# Tuning a minibinder against a putative invertase inhibitor

The target is a putative invertase inhibitor from Malania oleifera, or possibly one domain of it. The binder is a 67-residue minibinder.

Target sequence: MKPSILSLFIVLSFFFLYGANGDKHLIEKVCKDYVQKNTNSNYSFCMSSLENVPKSRNASLRGLGFISITLVKSDAIRIQKLIKRLLNNSWTGKMDPYAKDHLVDCQKMYSDAVYTVSKAAPAFRVRDYDSANVYVSAVMDTSYDCENGYSERQGYRSPLTKSNAHMFELSAVALSIINMAGHIITK

Starting binder: DKEEERKYLLHVLERYGERHPQLRERAEKLIARLQAGEDSDELVAEAQRAIDKGAKLSRDQRQRLMQ

Predicted complex (target, then binder):
């Protein structure tokens, strides 16, 4: 016997209506699961990142997936613009060549990341959760590579450290939600 | 738009070819074709498949380290 795609959608919709919206705020459940499954994770960061989006309060798990992917994309664009501003500073002719090389390389990395993460929401929409995970993971890798590619010189302090850390954890939150959405659908 | 895609393909192929030895030769061949000015939908699709493989390898490696 073949279970129909319609039967799977009906069962999944039922779980979202009752499991997600029962007696607790879905964002709390998502962030508790996130920190339970991820070492060095920050519950308060997860909560505030999602709660700062007004539509998240009534979102389904799938809705939170789209919101989190949008947050990752927006943060990548924000960092791309930050790097452009830092490179356009009038004192750049006096900038440490190491710091300038860092910003130029990270500018390339974050331009690539914006392109990559733009594929995540379309993949998530058609329930290709593995591809969505891969695309968000690539943004997570970008934040790590940007930060750690220039951490070898003593005394150097990257102007991007806070931004890279923010991007890394936001990507981890989105990956956790994508995984939750994929787990419910496959099981 | 095409120029941004070409820059993206070149940058990310180089990064994943350096990171993942099993992609190195494949990435180098694709980079050479892109740098030679080849502009076919088939080349772009093959480059994107290699990049997606690289991203998957990086994700799998990270997941093993976090167990």
């Amino acid at each position: 016997m073949k279970p129909s795609i319609l039967s799977l959608f009906i069962v999944l919709s039922f779980f979202f209506l009752y499991g997600a919206n029962g007696d607790k705020h879905l964002i709390e459940k998502v962030c508790k699961d996130y920190v339970q499954k991820n070492t060095n994770s920050n519950y308060s960061f997860c909560m505030s990142s999602l709660e700062n989006v007004p539509k998240s309060r009534n979102a389904s798990l799938r809705g939170l997936g789209f919101i989190s992917i949008t947050l990752v994309k927006s943060d990548a664009i924000r960092i791309q613009k930050l790097i452009k501003r830092l490179l356009n500073n009038s004192w750049t002719g006096k900038m440490d060549p190491y710091a300038k090389d860092h910003l130029v390389d990270c500018q390339k990395m974050y331009s690539d990341a914006v392109y990559t993460v733009s594929k995540a929401a379309p993949a998530f929409r058609v329930r290709d959760y593995d591809s969505a995970n891969v695309y968000v993971s690539a943004v997570m890798d970008t934040s790590y590579d940007c930060e750690n590619g220039y951490s070898e010189r003593q005394g150097y302090r990257s102007p991007l450290t806070k931004s890279n850390a923010h991007m890394f954890e936001l990507s981890a939150v989105a990956l956790s939600i994508i995984n939750m959405a994929g787990h419910i659908i496959t099981k | 738009d095409k120029e941004e895609e070409r820059k993206y393909l070149l940058h990310v192929l180089e990064r994943y070819g350096e990171r993942h030895p099993q992609l190195r030769e494949r990435a180098e061949k694709l980079i050479a074709r892109l740098q030679a000015g080849e502009d076919s939908d088939e080349l772009v699709a093959e480059a994107q498949r290699a990049i997606d493989k690289g991203a998957k390898l990086s994700r799998d490696q990270r997941q093993r380290l976090m167990q």

The site lies on the target's helices, where acidic residues (Asp112, Asp130, Asp141, Asp145) mix with aromatic and nonpolar ones (Tyr115, Val134, Tyr135, Met140). The binder meets it with helices 1 and 3. All structures and binding effects here come from computation, and none has been measured.

Each mutant is built on the best design so far and compared with it.

## 1. A55W

Q: Is predicted binding up, down or flat after A55W?

A: Down. Ala55, on binder helix 3, only grazes the target's Val134 and Ala138. With tryptophan there, the model finds no reliable bound arrangement. The large, rigid ring may not fit the space. Ala55 stays.

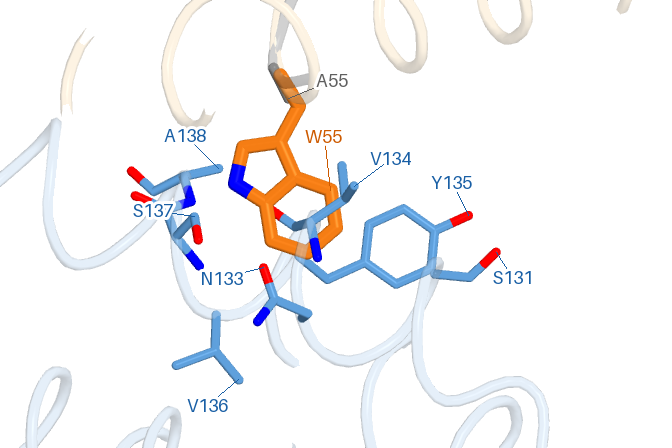
A55W laid onto the earlier pose near target Val134, Tyr135 and Ala138, with the old side chain gray, the new one orange and target residues blue. Only one of the repeated predictions is pictured each time, with dashes for its possible hydrogen bonds; the discussion ignores those that don't recur across predictions.

## 2. V12Q

Q: A colleague thinks V12Q binds more poorly than the best design so far. Is that true?

A: No, it is predicted to bind much more strongly. Val12 on helix 1 rests against the target's Asp112, as does the glutamine replacing it. A polar amide is plausibly a better neighbour for a carboxylate than a greasy valine. Over on helix 3, binder Asp52 also gains contact with target Tyr135. V12Q is carried forward.

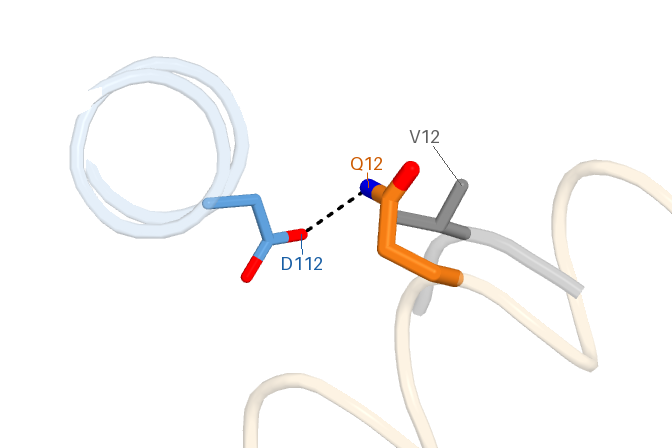
V12Q beside target Asp112.

## 3. D52R/R59M

Q: Could D52R/R59M weaken the interaction?

A: Yes, the prediction is far weaker. On helix 3, Asp52 forms a salt bridge with target Lys119 and a hydrogen bond with Tyr135, while Arg52 merely leans on Asp130 and Val134. Binder Arg59 pairs with Asp130, hydrogen-bonds to Asn133 and lies against Val134 and Ser137, but Met59 keeps only the Ser137 contact. Binder Lys56 loses its bridge to Asp130 too.

Losing these polar partnerships probably explains the fall, though the two mutations' shares can't be separated. Neither is kept.

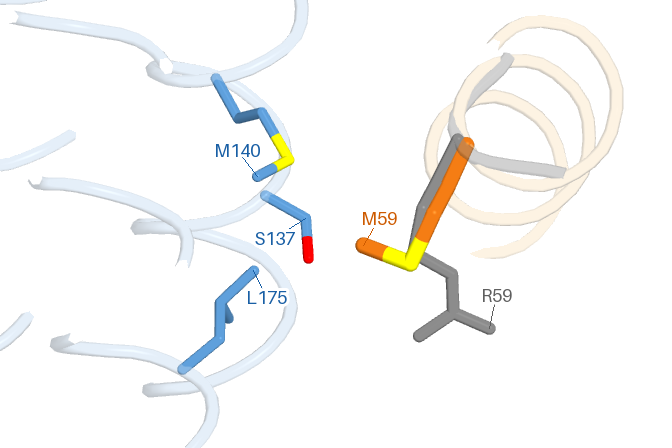
R59M near target Ser137, Met140 and Leu175, with the old binder laid onto the new pose.

## 4. E4W/E5M

Q: Should E4W/E5M be avoided?

A: Yes, predicted binding drops sharply. Early in helix 1, Glu4 touches the target's Tyr115 and Glu5 makes a backbone hydrogen bond with it. The mutant has no dependable docking position. Two large nonpolar side chains may disturb how this end sits, but either could be responsible. Both glutamates stay.

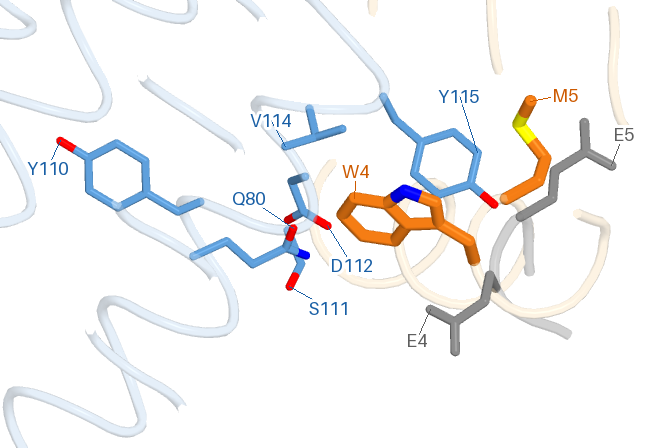
E4W/E5M laid onto the earlier pose near target Ser111, Asp112 and Tyr115.

## 5. R62S

Q: Would R62S compromise the binder's hold?

A: Yes, severely, according to the prediction. Arg62 on helix 3 hydrogen-bonds to target Ser137, lies against Met140 and forms a salt bridge with Asp141. With serine, the binder can't be placed with confidence, presumably because the reach and the positive charge are both gone. Arg62 remains.

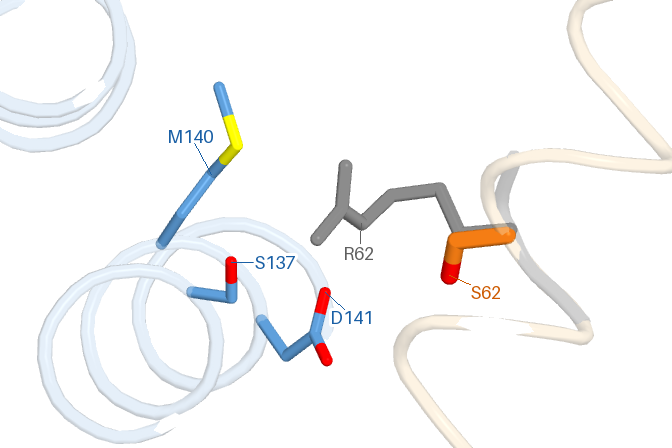
R62S laid onto the earlier pose beside target Ser137, Met140 and Asp141.

## 6. S58G

Q: A basic question: what does S58G do to predicted affinity?

A: Reduces it. Serine and glycine at this helix 3 position both just brush the target's Asp141, so the contacts offer no explanation. Glycine's flexibility may make the helix less stable. Ser58 stays.

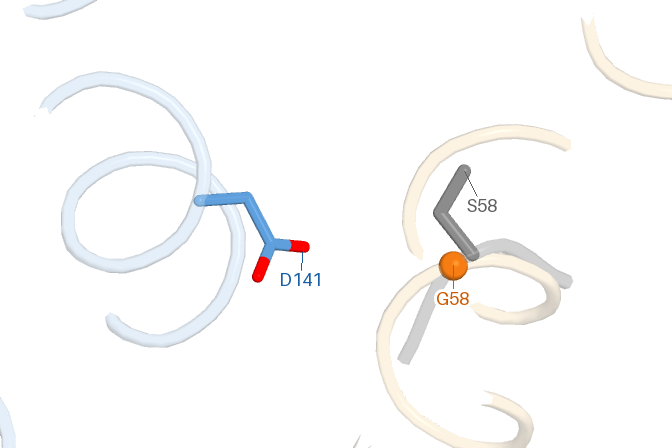
S58G near target Asp141.

## 7. Q12E

Q: After Q12E, does binding go up, go down or stay flat?

A: Down, in the model. Glu12 rests against target Asp112 as Gln12 does, but brings a negative charge close to another. Nearby, binder Glu4 loses contact with Tyr115, and binder Tyr8 loses its hydrogen bond to Thr116. The two side chains have nearly the same shape, so repulsion is the likely cause. Gln12 is retained.

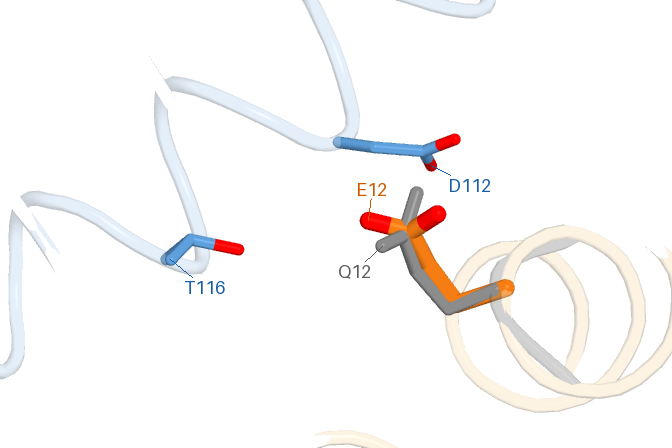
Q12E beside target Asp112 and Thr116.

## 8. Y16V

Q: Is my colleague right that Y16V binds more poorly than the best design so far?

A: Yes, the prediction sides with your colleague. Tyr16 on helix 1 makes only glancing contact with target Ala138, and valine makes no lasting contact at all. Binder Glu4 also slips off Tyr115. These changes are small, so the tyrosine may matter more for supporting the binder's own shape. It stays.

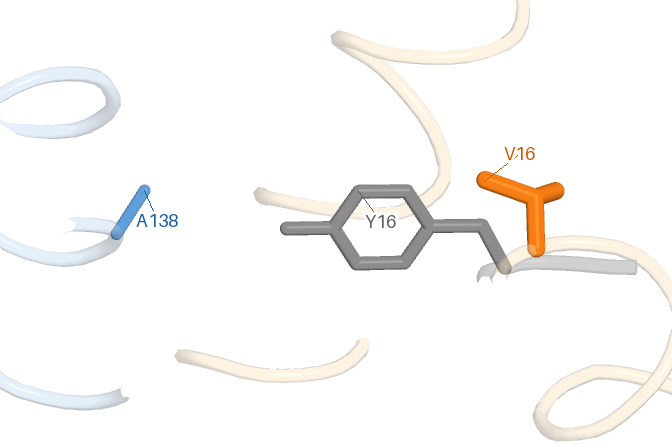
Y16V near target Ala138.

## 9. R62H

Q: Might R62H weaken the interaction?

A: Yes, it is expected to weaken it greatly. Like serine, histidine at position 62 leaves no convincing complex. It is shorter than arginine and mostly uncharged at neutral pH, so it probably can't both lie along target Met140 and pair with Asp141. Arg62 stays again.

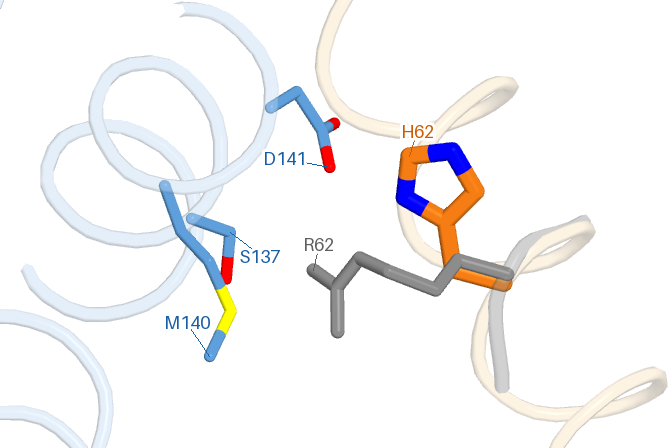
R62H laid onto the earlier pose beside target Ser137, Met140 and Asp141.

## 10. Y8L

Q: Is Y8L one to avoid?

A: Yes, computed binding falls steeply. Tyr8 on helix 1 sets its ring against target Asp112 and Tyr115 and hydrogen-bonds to Thr116. The leucine mutant yields no trustworthy pose. Leucine lacks both the flat ring and the hydroxyl, and either loss could matter. Tyr8 is kept.

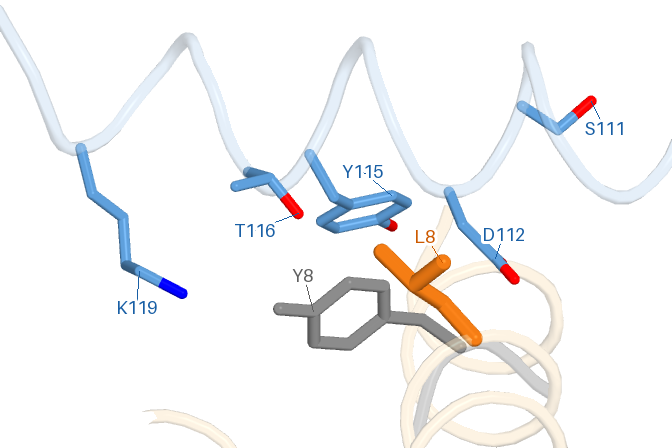
Y8L laid onto the earlier pose beside target Asp112, Tyr115 and Thr116.

## 11. E4R

Q: Is E4R likely to compromise the hold on the target?

A: Yes, the modelled hold loosens. Arg4 touches the target's Tyr115 just as Glu4 does, so the contacts don't account for it. One possibility is that positive charge is unwelcome so near the start of a helix. Glu4 remains.

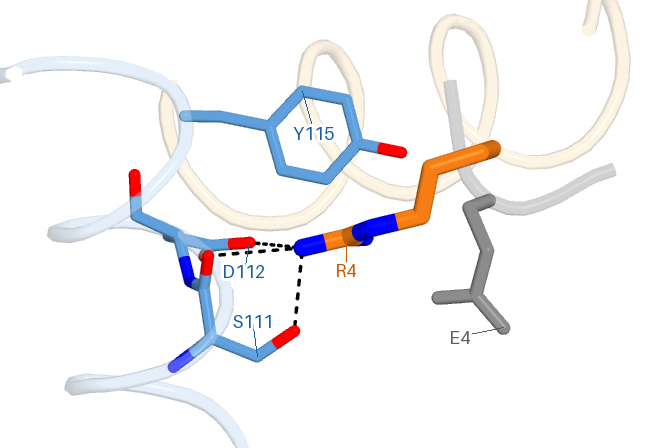
E4R near target Ser111, Asp112 and Tyr115.

## 12. R59S

Q: Forgive a simple question, but how does R59S affect affinity?

A: It greatly reduces predicted affinity. This time Arg59 is changed alone, and no credible binding mode emerges. Serine is probably too short to span target Asn133, Val134 and Ser137, and it has no charge to offer Asp130. That fits the earlier mutant containing R59M. Arg59 stays.

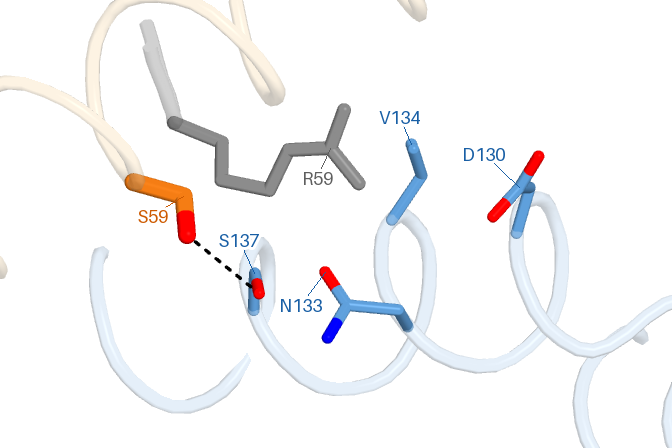
R59S laid onto the earlier pose beside target Asp130, Asn133, Val134 and Ser137.

## 13. E5R/R15Y

Q: Up, down or flat: binding after E5R/R15Y?

A: Up, by the prediction. On helix 1, Arg5 lies against target Tyr115, replacing the backbone hydrogen bond made by Glu5. Tyr15 hydrogen-bonds to target Asp145, where Arg15 forms a salt bridge. Binder Glu4 loses its Tyr115 contact, and binder Arg19 its bridge to Asp145.

Arginine often sits well on an aromatic ring, and tyrosine offers a broad surface with a polar tip. Either could outweigh the lost bridges, so the credit belongs to the pair. Both mutations are carried forward.

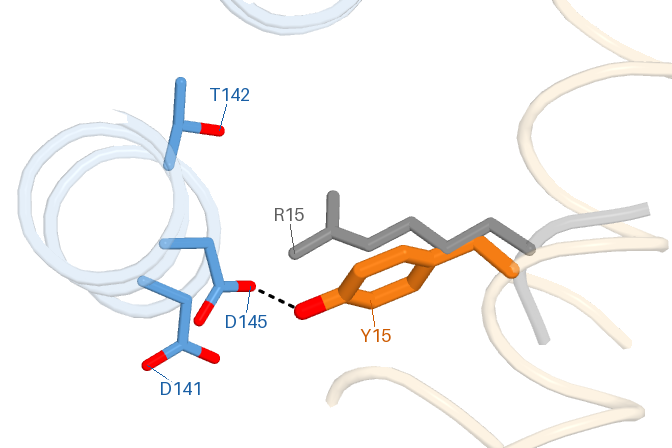
R15Y beside target Asp141, Thr142 and Asp145.

## 14. E18D

Q: My colleague suspects E18D binds more poorly than the best design so far. Do you agree?

A: No, predicted binding is comparable. Neither side chain at this helix 1 position stays in touch with the target, and the charge is unchanged. With nothing gained, Glu18 remains.

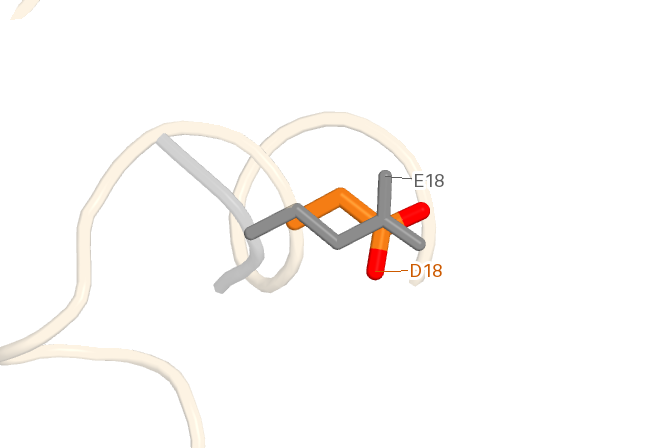
E18D, with no target residue close enough to draw.

## 15. K56Y

Q: Could K56Y make the interaction weaker?

A: Yes, much weaker in the model. Lys56 on helix 3 touches target Val134 and forms a salt bridge with Asp130. Tyrosine keeps the Val134 contact but loses the bridge, which suggests that this spot favors a flexible, positive side chain. Lys56 is retained.

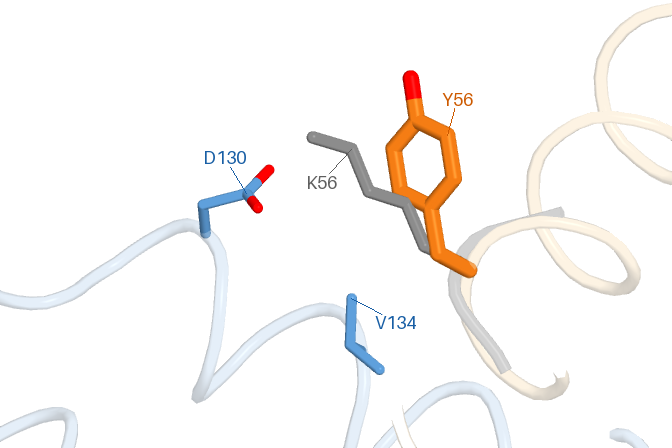
K56Y beside target Asp130 and Val134.

## 16. E4Q

Q: Should we steer clear of E4Q?

A: Not necessarily, as it is predicted to be neutral. In the best design so far, Glu4 has no persistent target contact, and Gln4 has none either. Binder Arg62 picks up a hydrogen bond to target Ser137 without apparent benefit. The negative charge at position 4 seems dispensable here, but the mutation is not adopted.

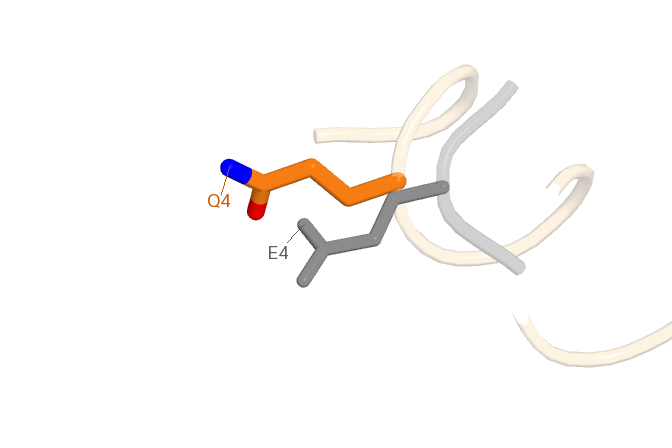
E4Q, with no target residue close enough to draw.

## 17. A55M

Q: Would A55M put the binder's hold at risk?

A: Unlikely; the hold is predicted to tighten. Where Ala55 only skims target Val134, Met55 nestles against Thr116, Val134, Tyr135 and Ala138. Binder Tyr15 also gains contact with target Met109. Methionine's slim, flexible chain can probably fill a hollow that alanine leaves empty and tryptophan overfills. A55M is carried forward.

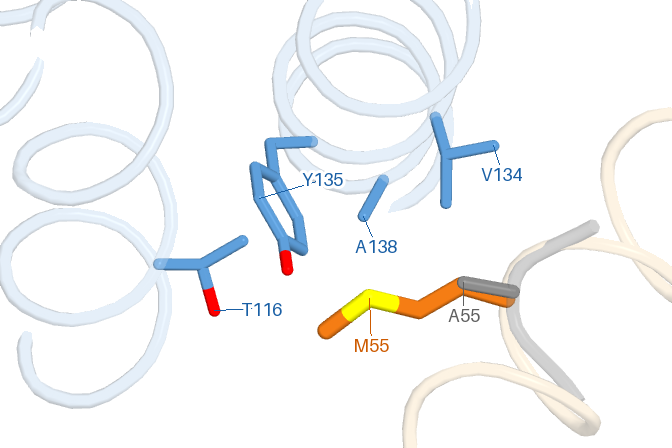
A55M among target Thr116, Val134, Tyr135 and Ala138.

## What this target wants

The best design overall carries E5R/V12Q/R15Y/A55M. It is predicted to bind far better than the starting binder, and its interface is modelled with confidence.

Final binder: DKEERRKYLLHQLEYYGERHPQLRERAEKLIARLQAGEDSDELVAEAQRAIDKGMKLSRDQRQRLMQ

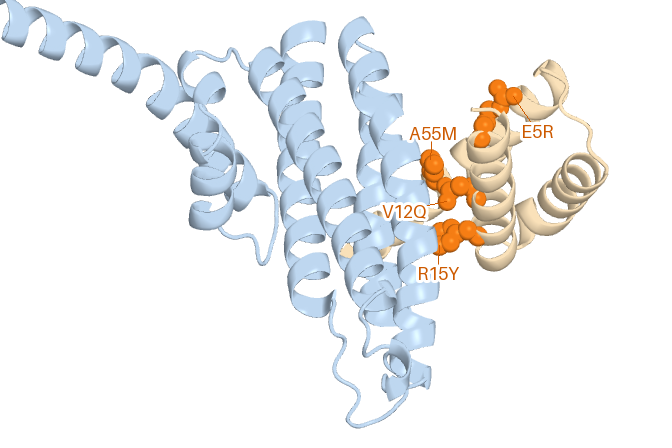
The whole final complex, with the target pale blue, the binder pale orange and the side chains that differ from the start as orange spheres.

On binder helix 1, the predictions favor tyrosine at position 8, against target Tyr115 and Thr116. Position 12 does best with a neutral, polar side chain: Gln12 hydrogen-bonds to target Asp112 in the final model. Arg5 and Tyr15 are favored as a pair, the first on target Tyr115 and the second reaching Met109 and Asp145. Binder Arg19 bridges to Asp145 again in the final model.

On helix 3, they favor a flexible, nonpolar side chain at 55 and long, positive ones at 56, 59 and 62. Arg62 pairs with target Asp141. Lys56 and Arg59 lie by Val134 and Asn133 respectively, although their earlier bridges to Asp130 are absent from the final model. Asp52 suits target Tyr135, but is never mutated alone.

The predictions argue against an acid facing target Asp112, a bulky ring at binder position 55 or 56, and shortening Tyr8, Arg59 or Arg62. They also disfavor E4R and E4W/E5M. Even positions that hardly meet the target deserve care, since both S58G and Y16V lower predicted binding.